Substitutions in a nanobody against malonate decarboxylase acyl carrier protein

Target, the Acinetobacter malonate decarboxylase acyl carrier protein: MEILKFEFAAGSRPTKKALVGCVGSGDLEILMQPSQTEKMSIHVVTSVDGSSKRWENLFERMFSEQELPAVHIDIHDFGATPGVVRLRLEQAFEEVNGG

Starting nanobody, numbered sequentially: EVKLVESGGGLVQPGGSLRLSCAASGFTISNGDMGWYRQTPGKQRDLVADIDSDGEIDYGDSVKGRFTISRDNTKNTVYLQMNSLKPEDTAVYYCAAHIVKLSWHMYWGQGTQVTVSS

Structure prediction before any mutation:
């Protein structure tokens, strides 16, 4: 089990929170909440040791040089592949923006 | 404008094959993390196959060994070859993209219906 943290500059704060995904092999659970700061912060608890570079690459691809919502993102990962992570993040973003 | 257009869906008998195509415009697919997702009524959308911009491929557990994702950069098109189809593969199949350093959102196609029934 590893704990990873990431931060990005952010702007607009949504008003809703979201809980998506499930606790199961090959999936993940995401809690997304409005942030009290002007940042997007990401906290990952993963069951897959040695995966920090994979998470770093994923988030850099998604969030670098972007106008981001100000949210806290808590992820509990059970071995999700990048496509599953992207899907669950998109679901969470849609919910916090009312979508 | 970014657009993804799926084609190739239809009705097929169990054990049959289909090939889905996703024609992309408005970006170069080599600069995208591309994937196929599917949804059945009353359920969440699930990963079928993913090919990232580095060429790394991942499959959903239920389709491993039966489905193959590929891309043709000269046609700006992503494919899903579906073999040994089962009734549980019946769903709307969506092409999706995350375009590196363009947007944090995923872009979605309209979907194409695949029905596996005798």
């Amino acid at each position: 089990m590893e704990i990873l943290k990431f931060e990005f500059a952010a702007g607009s704060r949504p008003t809703k929170k979201a809980l998506v995904g499930c606790v199961g092999s090959g999936d993940l659970e995401i809690l997304m909440q409005p942030s009290q700061t002007e940042k997007m912060s990401i906290h990952v608890v993963t069951s897959v040791d040695g995966s920090s570079k994979r998470w770093e690459n994923l988030f850099e691809r998604m969030f670098s040089e972007q106008e981001l919502p100000a949210v806290h993102i808590d992820i509990h990962d059970f071995g999700a592949t990048p496509g599953v992570v992207r899907l669950r993040l998109e679901q969470a973003f849609e919910e916090v923006n009312g979508g | 404008e970014v657009k993804l257009v799926e084609s190739g869906g239809g009705l097929v008998q169990p054990g049959g094959s289909l090939r889905l195509s996703c024609a992309a415009s408005g970006f170069t697919i080599s600069n995208g993390d591309m994937g196929w997702y599917r949804q059945t009524p009353g359920k969440q959308r699930d990963l079928v196959a993913d090919i990232d911009s580095d060429g790394e491929i991942d499959y959903g557990d239920s389709v491993k060994g039966r489905f193959t994702i590929s891309r043709d950069n000269t046609k700006n098109t992503v494919y899903l070859q579906m073999n040994s189809l089962k009734p549980e593969d019946t769903a709307v199949y969506y092409c999706a993209a995350h375009i590196v350093k363009l947007s944090w959102h995923m872009y979605w196609g309209q979907g194409t219906q695949v029905t596996v029934s005798s």

All structures and outcomes described here were computed, and none was measured.

Round 1. Predicted binding verdict, H105L in the binder: greatly worsened. The CDR3 histidine had only grazed target E90, yet with leucine the complex could not be modelled reliably. So slight a contact did not explain the loss.

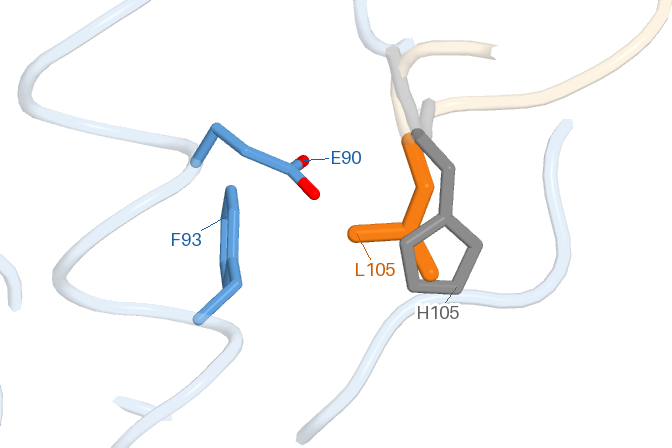
H105L near target E90 and F93, with the old side chain gray, the new one orange and target residues blue. Dashes in these pictures mark polar contacts in a single prediction; the discussion ignores those that don't recur across predictions.

Round 2. Binding under the CDR3 substitution M106R was predicted to be severely impaired. Methionine had rested against target R86 and E90, its backbone hydrogen-bonded to E90. Arginine gave no dependable arrangement, perhaps because it brought a like charge beside R86.

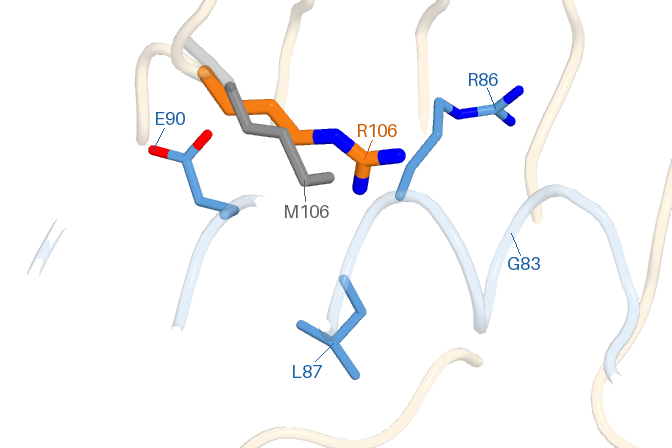
M106R with target G83, R86, L87 and E90.

Round 3. In prediction, the D58K mutant looked like a long step backward. The CDR2 aspartate had lain against target T81, while the lysine variant found no convincing placement. Positive charge may have suited this arginine-rich surface poorly. The starting design remained the baseline.

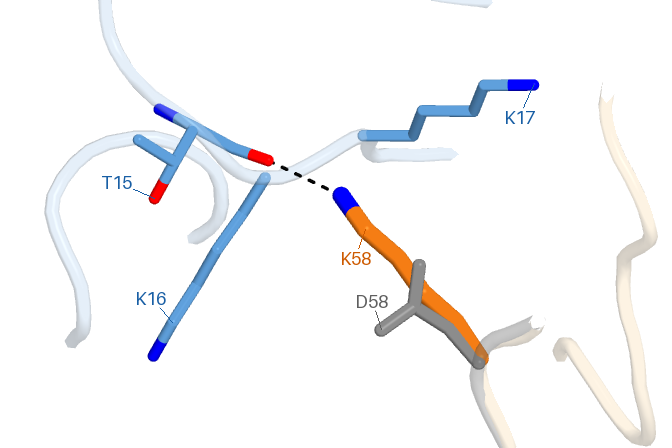
D58K with target T15, K16 and K17, the old binder overlaid on the new pose.

Round 4. Predicted binding verdict, S53W with V100P: improved. In CDR2, tryptophan lay against target R61, which serine had only brushed, plausibly pairing an aromatic face with the cation. In CDR3, proline, like valine, scarcely reached R61. Binder D52 moved its salt bridge from target R61 to R86, binder D54 lost its bridge to R61, and binder R45 and D46 engaged target R88. Neither substitution could be credited alone, and both entered the baseline.

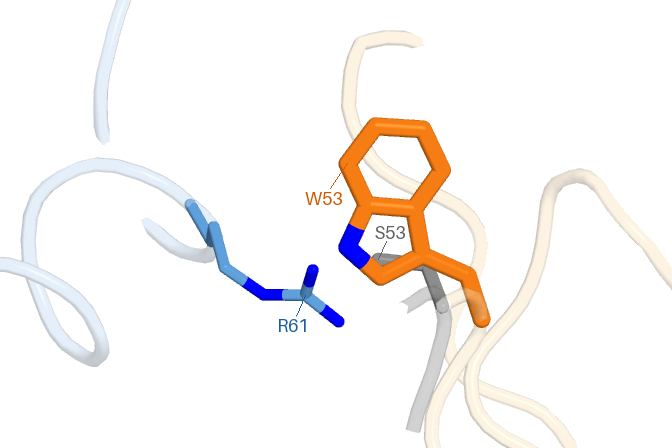
S53W with target R61.

Round 5. Binding under H105L, now made on the new baseline, was predicted to improve. Where histidine had skimmed target E90, leucine settled against both E90 and F93, and binder N31 gained a backbone hydrogen bond to target R61. The contrast with round 1 suggested that this nonpolar packing depended on one or both of the intervening substitutions. Leucine was carried forward.

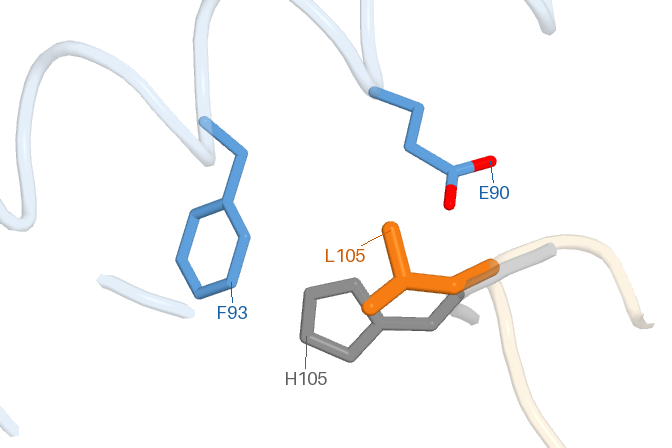
H105L with target E90 and F93.

Round 6. The mutant combining P100N and L105V looked like a large predicted setback. Asparagine still met target R61, but the shorter valine lost target F93 and hardly reached E90. The bonds from binder R45 and D46 to target R88 also disappeared. Either CDR3 change could have been responsible.

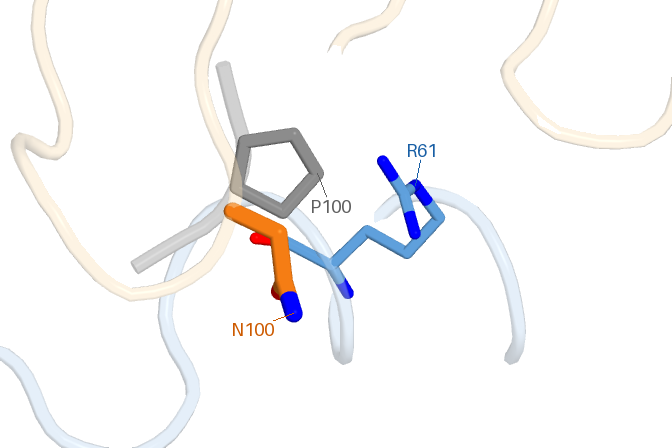
P100N with target R61.

Round 7. Predicted binding verdict, D33W with D50W: much worsened. D33 in CDR1 had formed salt bridges with target R61 and R86, and D50 in CDR2 with R86. No credible complex emerged, probably because two bulky neutral rings could not replace that charge pairing.

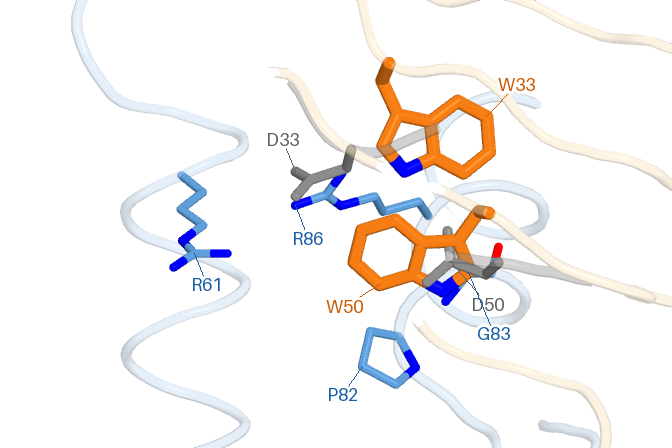
D33W and D50W with target R61, P82, G83 and R86.

Round 8. Modelled binding under H98F was severely impaired. Phenylalanine in CDR3 touched target R61, M62 and R86, as histidine had, but binder N31 lost its hydrogen bond and binder D33 and D50 lost some packing. The smaller, polar histidine may have fitted better among these charged neighbours.

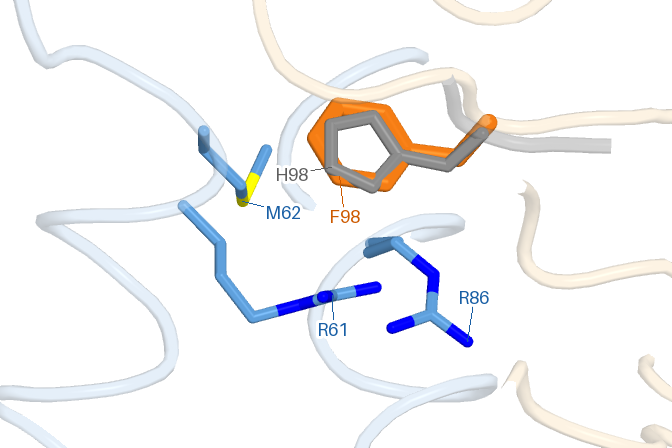
H98F with target R61, M62 and R86.

Round 9. The D50K mutant looked like a major step backward in computed binding. Aspartate had sat against target G83 and paired with R86, whereas lysine left the binder's placement uncertain. The reversal presumably turned attraction into repulsion.

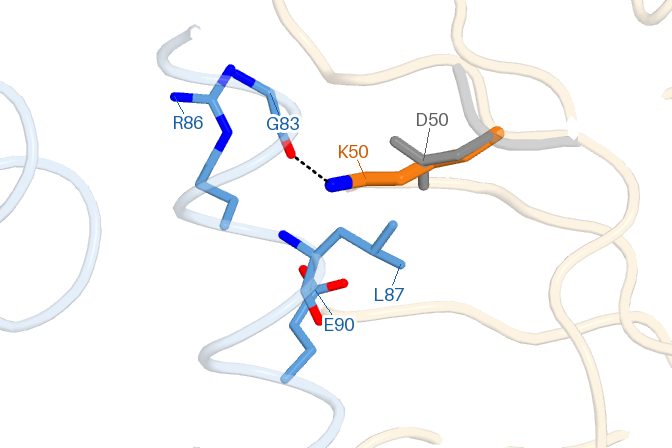
D50K with target G83, R86, L87 and E90, the old binder overlaid on the new pose.

Round 10. Predicted binding verdict, N31K with M106F: sharply worsened. N31 in CDR1 had made a backbone hydrogen bond to target R61, and binder M106 had nestled against target R86 and L87. No reliable complex remained. Added positive charge or a rigid ring could have been the cause, but the two were not separated.

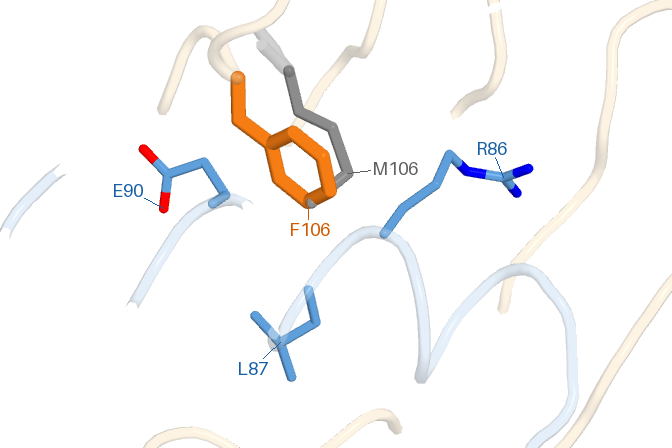
M106F with target R86, L87 and E90.

Round 11. Binding under P100D was predicted to be greatly impaired. Aspartate kept proline's contact with target R61 and even added a salt bridge, although binder D33 stopped packing there. The new charge pair apparently could not replace what proline supplied, possibly a restraint on the shape of CDR3.

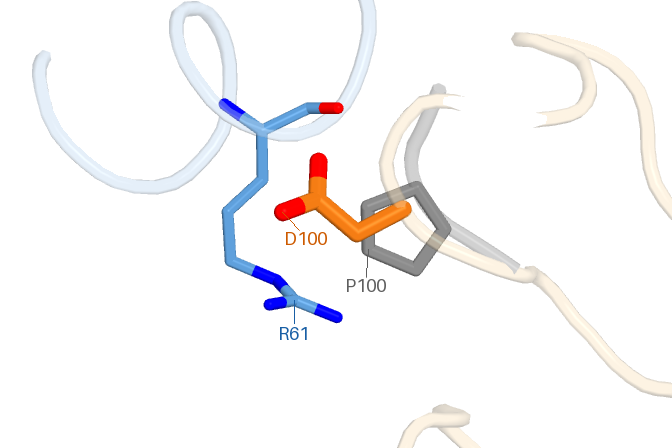
P100D with target R61.

Round 12. The P100L mutant looked like a steep decline in predicted binding. Proline had leaned on target R61, and leucine yielded no trustworthy arrangement. With both an acidic and a nonpolar replacement faring badly, proline's backbone geometry seemed the likelier asset.

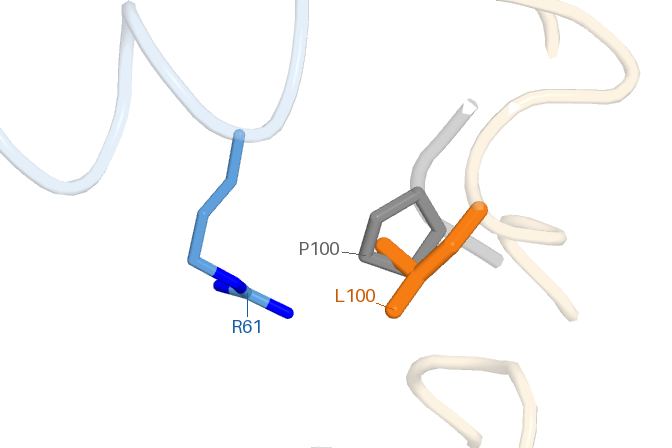
P100L with target R61.

Round 13. Predicted binding verdict, D50R with L105E: greatly worsened. The aspartate had paired with target R86, and the leucine had covered target E90 and F93. The variant could not be placed with confidence, plausibly because each substitution brought like charges together. The baseline remained that of round 5.

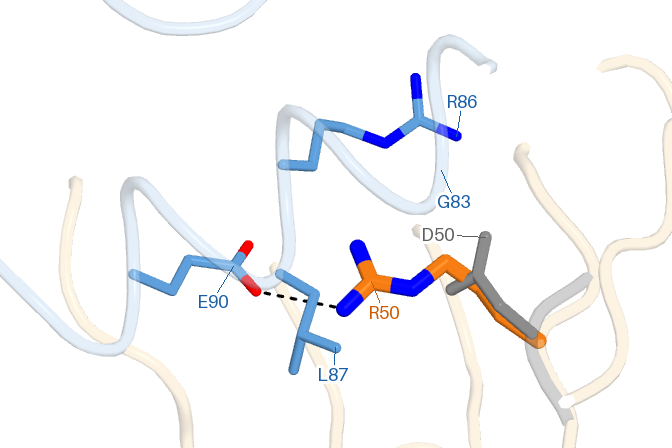
D50R with target G83, R86, L87 and E90, the old binder overlaid on the new pose.

Round 14. Modelled binding under S103R was improved. Serine and arginine at this CDR3 position both made only glancing contact with target Q66, while binder L47 regained its contact with target G83. The contacts offered no clear explanation. Arginine joined the baseline.

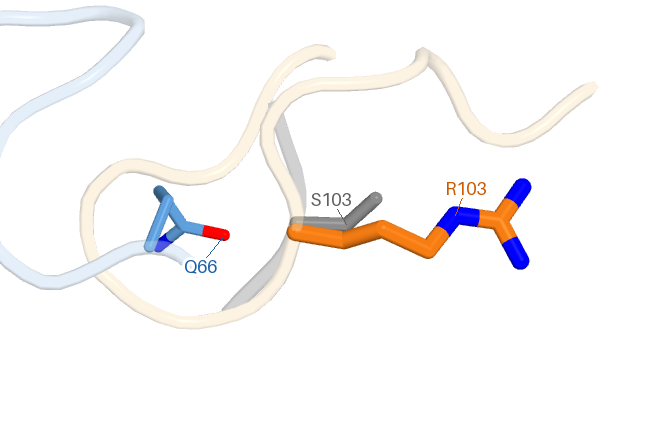
S103R with target Q66.

Round 15. In prediction, the D52E mutant looked like an improvement. Glutamate kept the CDR2 salt bridge to target R86 and also reached P82, and binder R45 gained a backbone hydrogen bond to target Q91. The extra methylene probably added packing without sacrificing charge pairing. The substitution was retained.

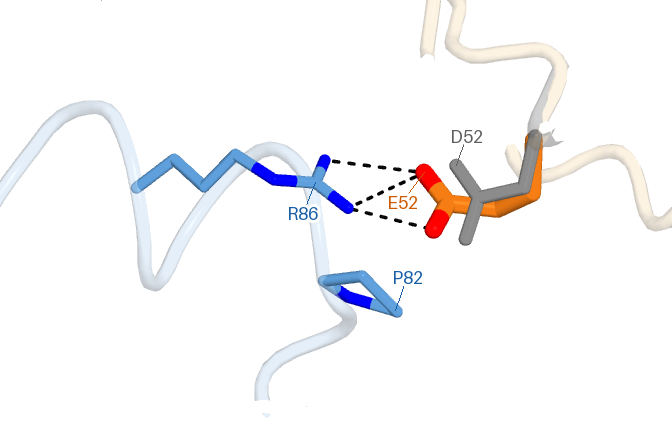
D52E with target P82 and R86.

Round 16. Predicted binding verdict, L105Y in the binder: about steady. Tyrosine kept leucine's contact with target E90 but lost F93, while binder W104 traded target Q66 and P69 for L89 and E90. Gains and losses may have cancelled, and the baseline kept leucine.

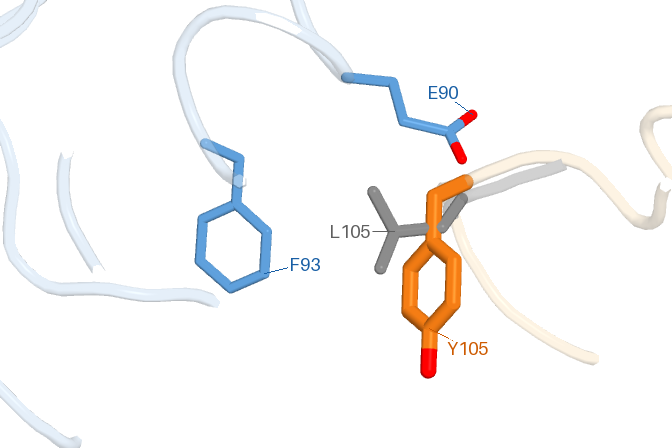
L105Y with target E90 and F93.

Round 17. Binding under W104Y was predicted to be roughly preserved. The CDR3 tryptophan had touched target M62, F63, Q66, L68, P69 and F93, whereas tyrosine held no consistent contact. The contacts did not explain this tolerance, a reminder that a well-surrounded residue need not be indispensable. Tryptophan stayed in the baseline.

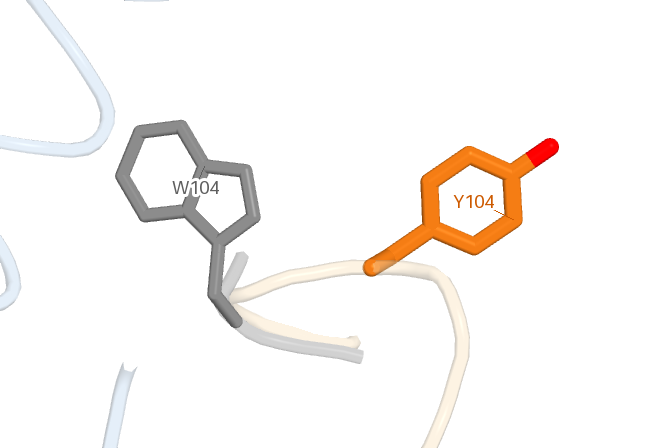
W104Y, the old binder overlaid on the new pose, with no target residue near enough to be drawn.

Round 18. The H98W mutant looked like a step backward in modelled binding. Tryptophan preserved histidine's contacts with target R61, M62 and R86, but backbone hydrogen bonds from binder N31 to target R61 and from binder K101 to target Q66 were lost. As with phenylalanine, a larger ring seemed to disturb its neighbours.

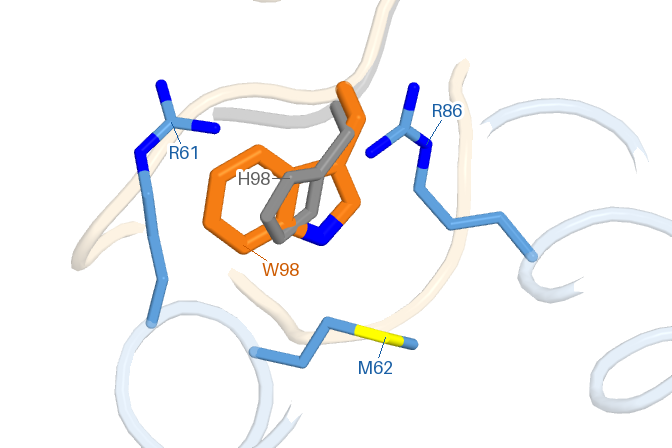
H98W with target R61, M62 and R86.

Round 19. Predicted binding verdict, D58S in the binder: essentially steady. Serine lay against target T81 as aspartate had. The acid thus appeared dispensable, suggesting that the loss in round 3 came from introducing lysine. The baseline was unchanged.

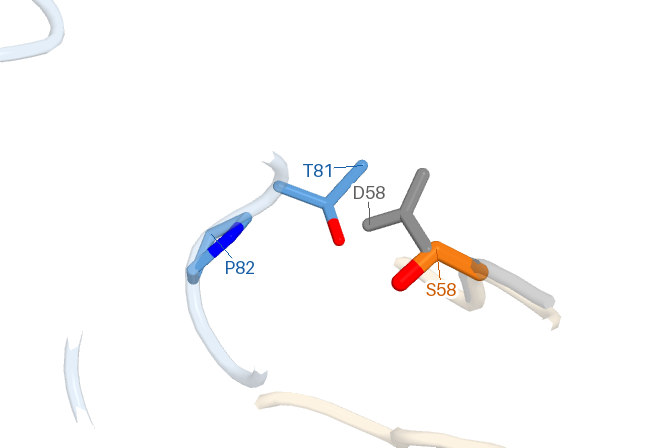
D58S with target T81 and P82.

The best design was the baseline from round 15, carrying D52E, S53W, V100P, S103R and H105L, and its predicted binding was far better than that of the start.

Final nanobody: EVKLVESGGGLVQPGGSLRLSCAASGFTISNGDMGWYRQTPGKQRDLVADIEWDGEIDYGDSVKGRFTISRDNTKNTVYLQMNSLKPEDTAVYYCAAHIPKLRWLMYWGQGTQVTVSS

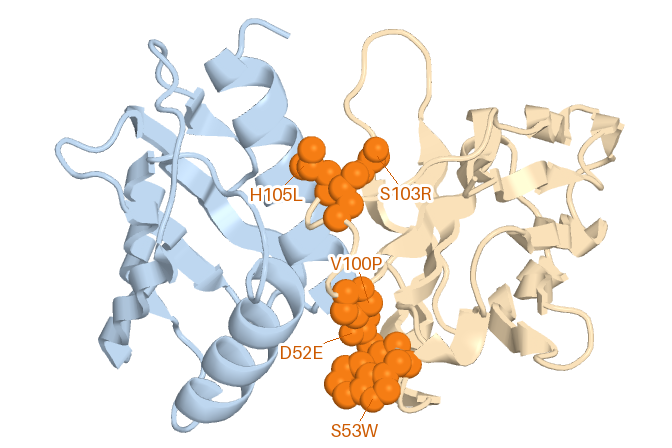
The final complex, with the target pale blue, the binder pale orange and side chains that differ from the start as orange spheres.

The predictions favored a binder that met the target's helical arginines with acids. Binder D33 paired with target R61 and R86, binder D50 and E52 with R86, and framework D46 with target R88. At binder position 52, glutamate was preferred to the shorter aspartate. Around target R61, the favored binder side chains were histidine at 98, proline at 100 and tryptophan at 53, although the last was never tested alone.

Nonpolar packing completed the modelled interface. Binder M106 lay on target R86 and L87, and framework Y37, L47 and W108 covered target G83, V84 and L87. Leucine at binder position 105 suited target E90 and F93, but helped only once W53 and P100 were present. The binder tolerated tyrosine at 104 or 105 and serine at 58.

The predictions disfavored positive charge at binder positions 50, 58 and 106, larger rings at 98, and replacement of P100. The penalty on charge appeared to be local, since arginine was favored at binder position 103, on the edge of the interface.